Interviewer: What surface does the binder cover? Our target is a phosphopantetheine-binding protein from a Candidatus Rokubacteria bacterium, and the binder is a nanobody.

Target sequence: MNDVSREVYRIVGETLRVPPGELRPDLPIRAIPNAESIKMLTVILKVEKQFDVEIPDEATFGIETVGQFDELVQMLAAERAAANAR

Starting nanobody: QVQLVESGGGLVQAGGSLRLSCAASGISLSDAPAAWYRQDPGKQRALVARIVNEDSTDYDDSVKGRFTISRDNAKNTVHLQMNSLKPEDTAVYYCNAFDRDLMRLYWGQGTQVTVSS

The predicted pose of the binder on its target:
Amino acid sequence: MNDVSREVYRIVGETLRVPPGELRPDLPIRAIPNAESIKMLTVILKVEKQFDVEIPDEATFGIETVGQFDELVQMLAAERAAANAR
Amino acid sequence: QVQLVESGGGLVQAGGSLRLSCAASGISLSDAPAAWYRQDPGKQRALVARIVNEDSTDYDDSVKGRFTISRDNAKNTVHLQMNSLKPEDTAVYYCNAFDRDLMRLYWGQGTQVTVSS
Repeated sequence: MNDVSREVYRIVGETLRVPPGELRPDLPIRAIPNAESIKMLTVILKVEKQFDVEIPDEATFGIETVGQFDELVQMLAAERAAANAR
Repeated sequence: QVQLVESGGGLVQAGGSLRLSCAASGISLSDAPAAWYRQDPGKQRALVARIVNEDSTDYDDSVKGRFTISRDNAKNTVHLQMNSLKPEDTAVYYCNAFDRDLMRLYWGQGTQVTVSS
């Protein structure tokens, strides 16, 4: 697990209060009891701040699991890193 | 609609080479970041190689010096040249590509790579 994924899972688990043993890539976000819109907005804002990225609402429409969210953040973080290096 | 189709997988002996191809339709790969991931059973897909642009590539430490990601804009494809293959490289390999306009990450169906000892 790379550093970006480690931080994404930490933010999700802490913000949505997911026990470490239940926080798996295939975990459906809708199965998380605390994944209400306000709590999910908090997750998104923390990720945006941590990686200096923007995650607009349309980016989340096709995301069903924690693993899919992590994969999107990995790509956004890579784009940000490439932009900063230029 | 966007489709990514992987090809080039198969059975190869340790020390051999394979070249994976990811052909895209519905999205231009010339401007899109793309990557190759591998999946082991029961785990999230893990990054193998990523190309954001010609000057920005990332590789997993286990494949550095052996694998090379590249883009062929004329054919709208992304490739993974896999050299010095090891049995540990056995996995299903997926390509993805990021459509910046739609903020959507697209995935292919996967291609099996099997490296025998």

Designer: It mainly covers one helix, where the target's hydrophobic Met75 and Leu76 lie between the acidic Glu71 and Glu79, and it reaches onto nearby loops. Every structure here, and every gain, loss or lack of change, is computed rather than measured. Residues are numbered sequentially along each chain, without an antibody scheme.

Interviewer: Each step is compared with the incumbent, the best design so far. What does F98N do, in the nanobody's third binding loop, CDR3?

Designer: Phe98 rests against the target's Met75, Leu76 and Glu79. With asparagine, the nanobody is predicted to bind far worse. No reliable complex emerges, probably because a small polar amide cannot cover that hydrophobic patch.

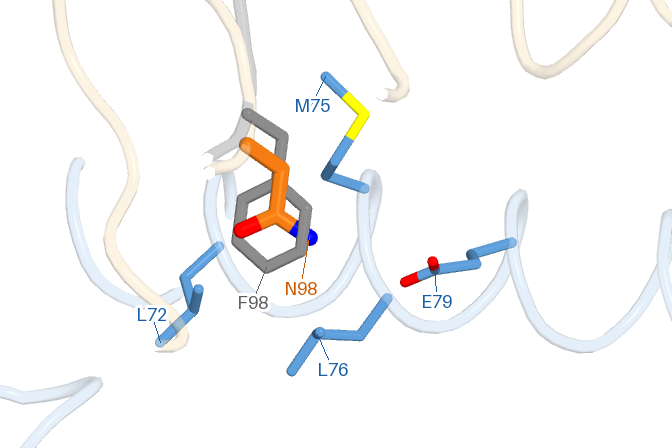
F98N, with the old side chain in gray, the new one in orange, and target residues Leu72, Met75, Leu76 and Glu79 in blue. Throughout, dashed lines are the polar contacts of just the one model drawn; the text goes by what most predictions agree on, which may be fewer bonds.

Interviewer: What about P33R, in CDR1?

Designer: Pro33 touches the target's Met75 and Glu79. The mutant is much less likely to bind, by the model, and has no dependable placement. Arginine might seem a natural partner for the glutamate, but it may not fit here.

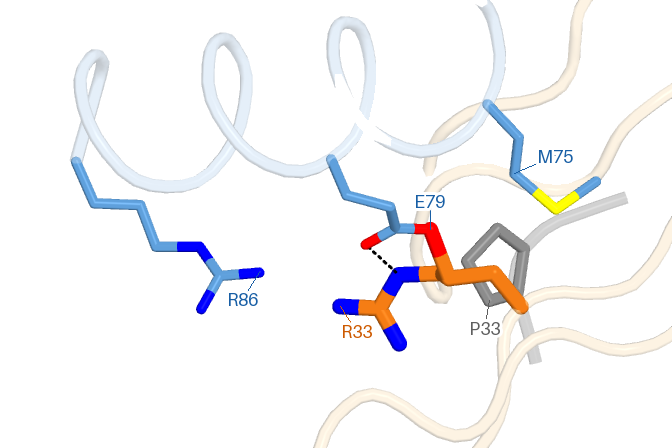
P33R, with target residues Met75, Glu79 and Arg86.

Interviewer: And L105H, in CDR3?

Designer: Leu105 lies against the target's Glu71 and Met75. This variant is predicted to bind far worse. Histidine keeps both contacts and hydrogen-bonds to the Glu71 backbone, but the binder's Tyr37 loses its hydrogen bond to the target's Gln74. The new bond may not repay the cost of burying a polar ring.

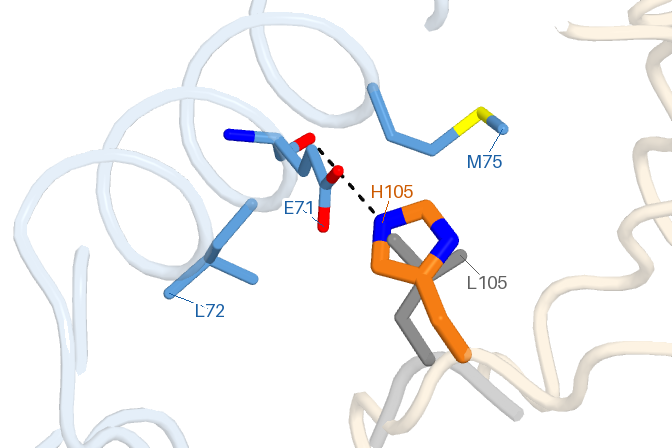
L105H, with target residues Glu71, Leu72 and Met75.

Interviewer: How does D55N fare, in CDR2?

Designer: Asp55 has no consistent contact with the target. The mutant is about as likely to bind as the incumbent, by the model. Asparagine finds no steady partner either, which may be why removing the charge matters little. Neutral mutations are not carried forward.

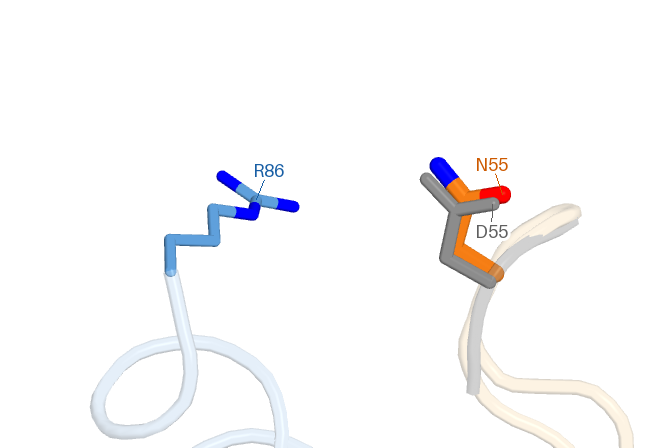
D55N, with target residue Arg86.

Interviewer: What happens with P33V?

Designer: Valine replaces the proline that meets the target's Met75 and Glu79, and the design is predicted to bind much worse. Its position on the target becomes uncertain. Being small and hydrophobic is apparently not enough, and valine's branched shape may crowd the site.

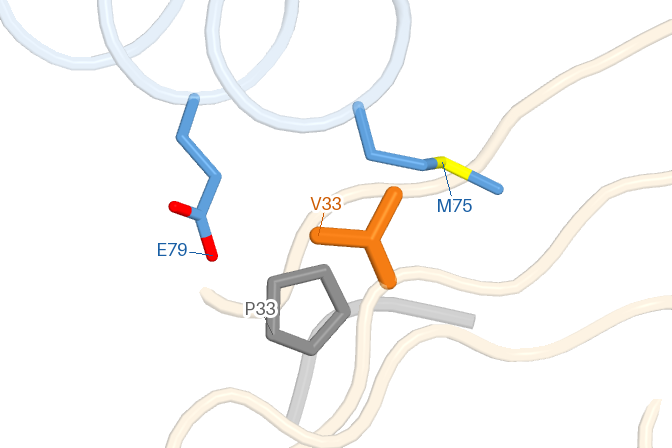
P33V, with target residues Met75 and Glu79.

Interviewer: And the CDR3 mutation L102H?

Designer: Leu102 only grazes the target's Glu58. Predicted binding is essentially unchanged. Histidine brushes the same residue, suggesting a peripheral position where little depends on the side chain.

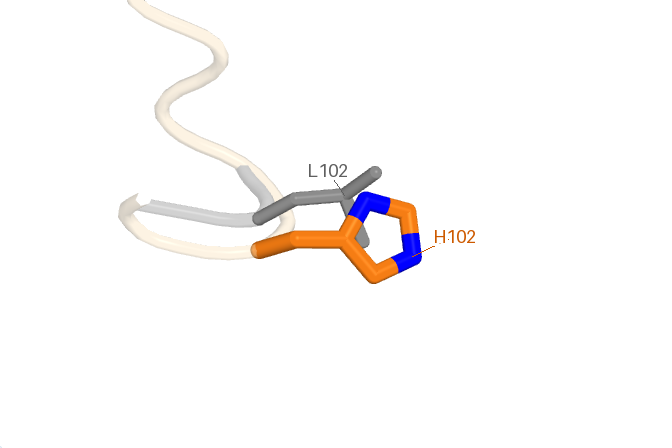
L102H, with no target residue near enough to be drawn.

Interviewer: What does F98L do?

Designer: It removes the aromatic ring lying on the target's Met75, Leu76 and Glu79. This design is predicted to bind better and becomes the incumbent. Of those contacts, leucine keeps only Met75. The binder also loses Tyr37's hydrogen bond to target Gln74 and Val52's contact with target Ala82, so the contacts do not explain the gain. Perhaps leucine fits more easily than phenylalanine while keeping the hydrophobic character that asparagine lacks.

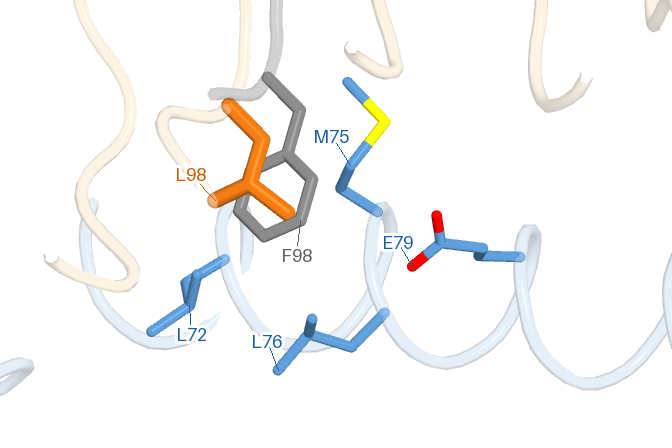
F98L, with target residues Leu72, Met75, Leu76 and Glu79.

Interviewer: With Leu98 in place, what comes of P33G?

Designer: Pro33 now rests on the target's Met75 alone. The glycine version is predicted to bind about equally well. Its backbone hydrogen-bonds to target Glu79. Elsewhere in the binder, Glu54 gains a salt bridge to target Arg86 and Leu98 reaches target Leu76, while Met103 leaves target Ala59. Glycine adds no bulk, and the new contacts may offset the loss of proline's rigidity. Proline stays.

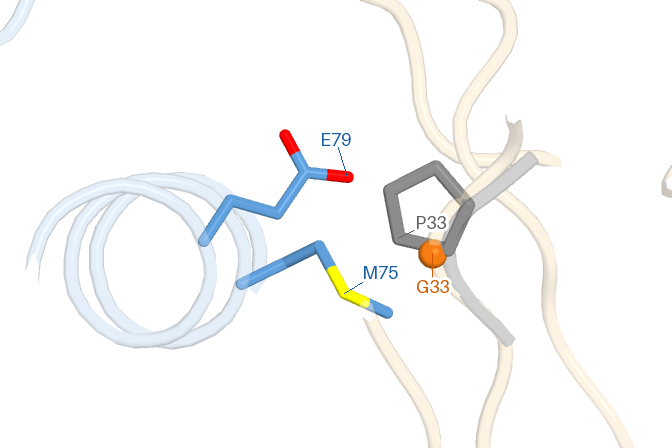
P33G, with target residues Met75 and Glu79.

Interviewer: What about R50K, in CDR2?

Designer: Arg50 lies across the target's Met75 and Ala78. By the model, the lysine variant is far less likely to bind, and it settles into no clear arrangement. Since the charge is preserved, arginine's reach or its flat guanidinium group is probably what counts.

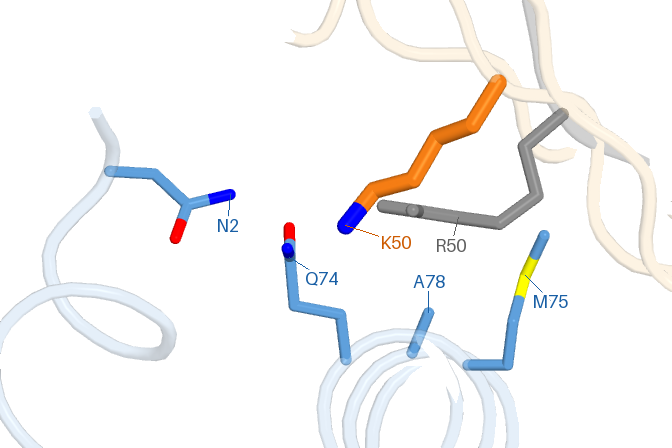
R50K, with target residues Asn2, Gln74, Met75 and Ala78.

Interviewer: How does P33E turn out?

Designer: It puts an acid where proline touches the target's Met75. The nanobody is predicted to bind far worse and cannot be placed reliably. Crowding could be responsible, perhaps with repulsion from the target's nearby Glu79.

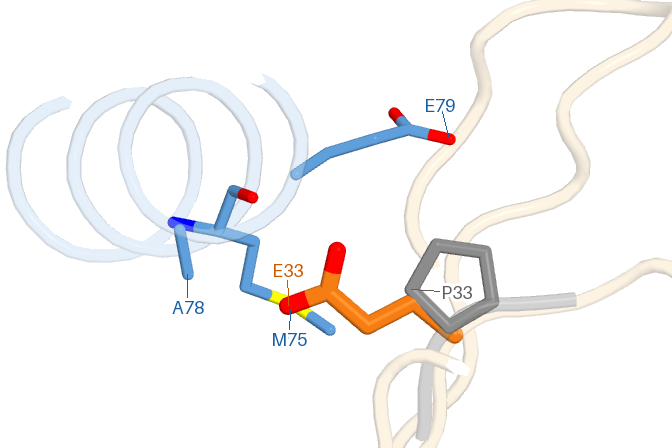
P33E, with target residues Met75, Ala78 and Glu79.

Interviewer: And L105H, this time alongside Leu98?

Designer: In this incumbent, Leu105 contacts the target's Glu71, Leu72 and Met75. The mutant is again much less likely to bind, by the model, and now yields no trustworthy complex. The same result in both backgrounds suggests that this spot needs a nonpolar side chain.

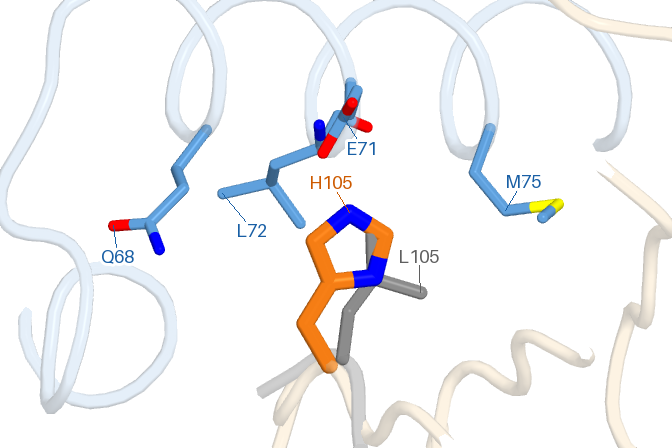
L105H, with target residues Gln68, Glu71, Leu72 and Met75.

Interviewer: What does L102M do?

Designer: Leu102 skims the target's Glu58 and Ala59. With methionine, the design is predicted to bind neither better nor worse. The same faint contacts remain, as one would expect at the rim of an interface.

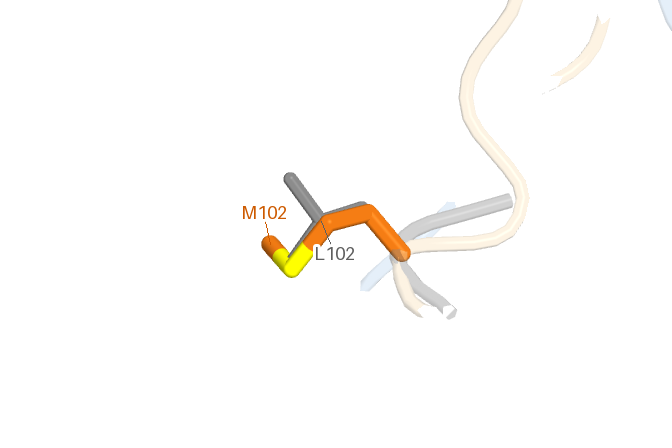
L102M, with no target residue close enough to show.

Interviewer: What happens with P33F?

Designer: An aromatic side chain takes proline's place against the target's Met75. This variant is far less likely to bind, by the model. No convincing complex forms, which fits the idea that there is little room here.

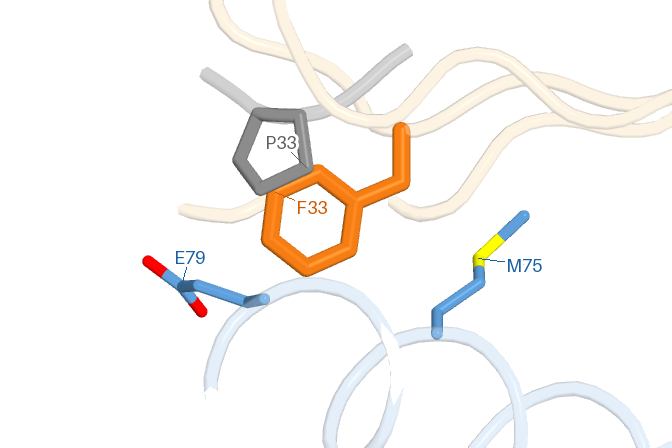
P33F, with target residues Met75 and Glu79.

Interviewer: And next door in CDR1, A34D?

Designer: Ala34 makes only glancing contact with the target's Met75. The mutant is predicted to bind much worse. Aspartate finds no lasting partner, and although the binder's Val52 regains target Ala82, its Arg50 and Leu98 both lose Met75. A charge beside the hydrophobic patch seems to disturb the neighbors, so a light contact does not always mark a tolerant position.

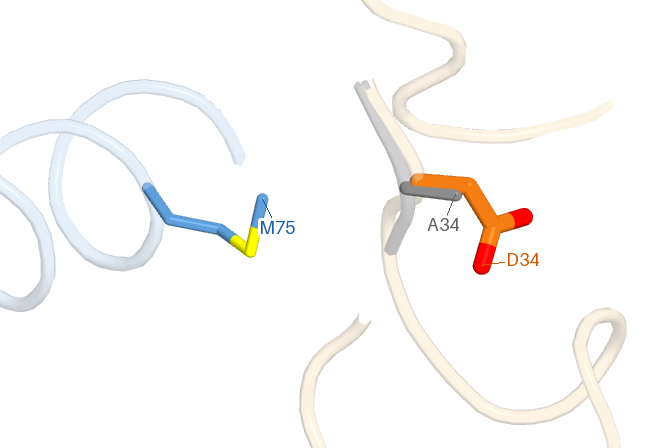
A34D, with target residue Met75.

Interviewer: What about N96L, at the base of CDR3?

Designer: Asn96 also just brushes the target's Met75. With leucine, the nanobody is far less likely to bind, by the model. Leucine does press against Met75, but the binder's framework residue Arg45 loses its salt bridge to target Glu71. The added packing may shift the nanobody at that bridge's expense.

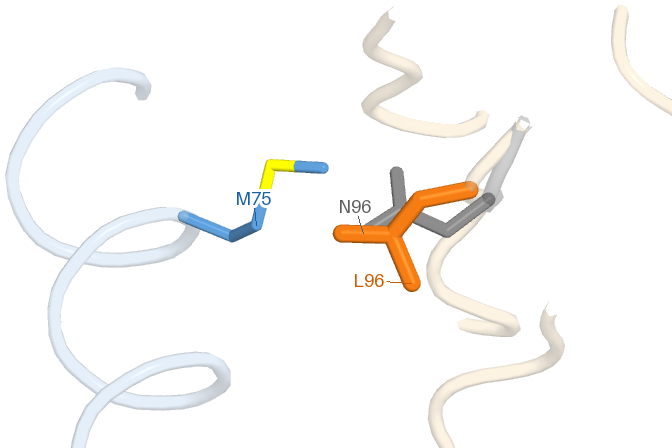
N96L, with target residue Met75.

Interviewer: How does L105M fare?

Designer: It replaces the leucine lying on the target's Glu71, Leu72 and Met75. The design is predicted to bind about as well, so leucine stays. Methionine holds Leu72 and Met75 but not Glu71, and the binder's Glu54 gains a salt bridge to target Arg86. Unlike histidine, methionine presumably keeps this spot hydrophobic enough.

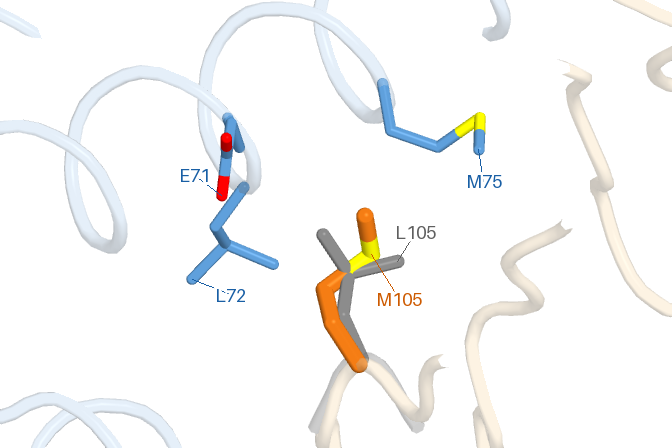
L105M, with target residues Glu71, Leu72 and Met75.

Interviewer: And M103R, in CDR3?

Designer: Met103 sits against the target's Pro56, Ala59 and Leu76. The mutant is more likely to bind, by the model, and becomes the incumbent. Arginine keeps the Pro56 contact and forms a salt bridge with target Glu79. The binder's Arg45, Val52 and Leu98 also gain packing against the target's Glu71, Ala82 and Leu76, respectively. Arginine's long stem probably does part of methionine's job while its charged tip complements the acid.

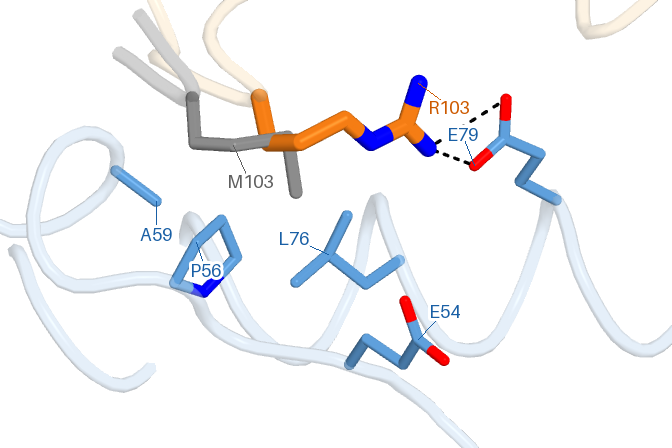
M103R, with target residues Glu54, Pro56, Ala59, Leu76 and Glu79.

Interviewer: With Arg103 present, what does L98F do?

Designer: Leu98 now touches the target's Met75 and Leu76. With phenylalanine restored, the nanobody is predicted to bind far worse, and its placement is unresolved. The starting design accommodates this ring, so it may be competing for space with the binder's Arg103, though no contacts are available to confirm that.

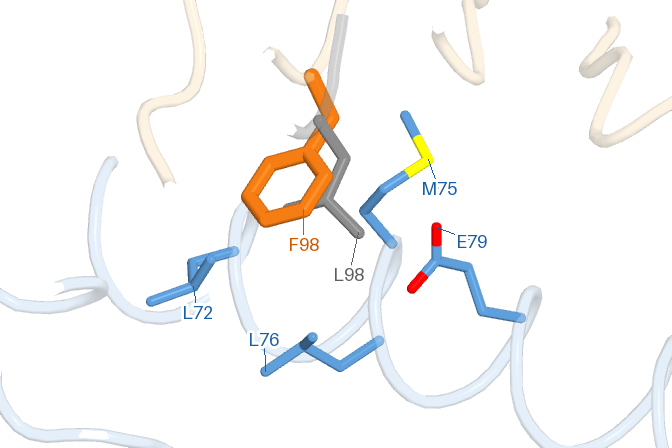
L98F, with target residues Leu72, Met75, Leu76 and Glu79.

Interviewer: Which design comes out best overall?

Designer: The one carrying F98L and M103R, which is predicted to bind far better than the starting nanobody.

Its sequence is: QVQLVESGGGLVQAGGSLRLSCAASGISLSDAPAAWYRQDPGKQRALVARIVNEDSTDYDDSVKGRFTISRDNAKNTVHLQMNSLKPEDTAVYYCNALDRDLRRLYWGQGTQVTVSS

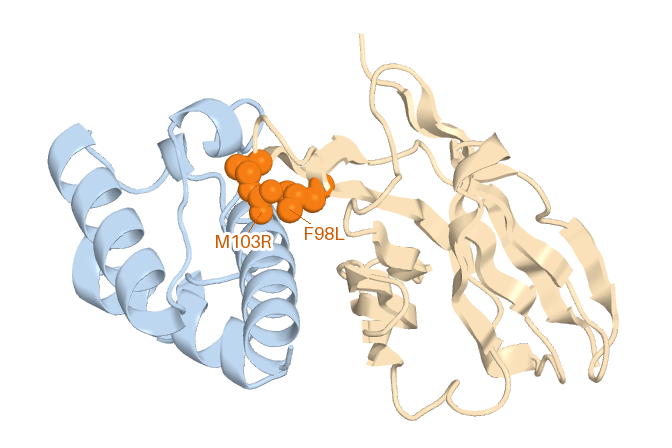
The whole final complex, with the target in pale blue, the binder in pale orange, and the side chains changed by F98L and M103R as orange spheres.

Interviewer: So what does this target want from a binder?

Designer: The predictions favor closely fitted packing around the target's Met75, with positive charges meeting the acids on either side. The binder's Pro33, Arg50, Leu98 and Leu105 surround that methionine. Position 98 does best with leucine, position 105 accepts leucine or methionine, position 33 accepts proline or glycine, and position 50 prefers arginine to lysine.

On the flanks, the binder's Arg45 pairs with target Glu71, and its Arg103 with target Glu79. The binder's Asn53 and Asp55 also meet target Arg86 in the final model, although no step tests those bonds. Position 102 appears tolerant, with both histidine and methionine neutral.

The predictions argue against bulky or branched side chains at binder position 33, polar replacements at 98 or 105, and phenylalanine at 98, especially alongside Arg103. They also disfavor aspartate at 34 and leucine at 96, where mutations at lightly touching positions cost contacts elsewhere in the interface.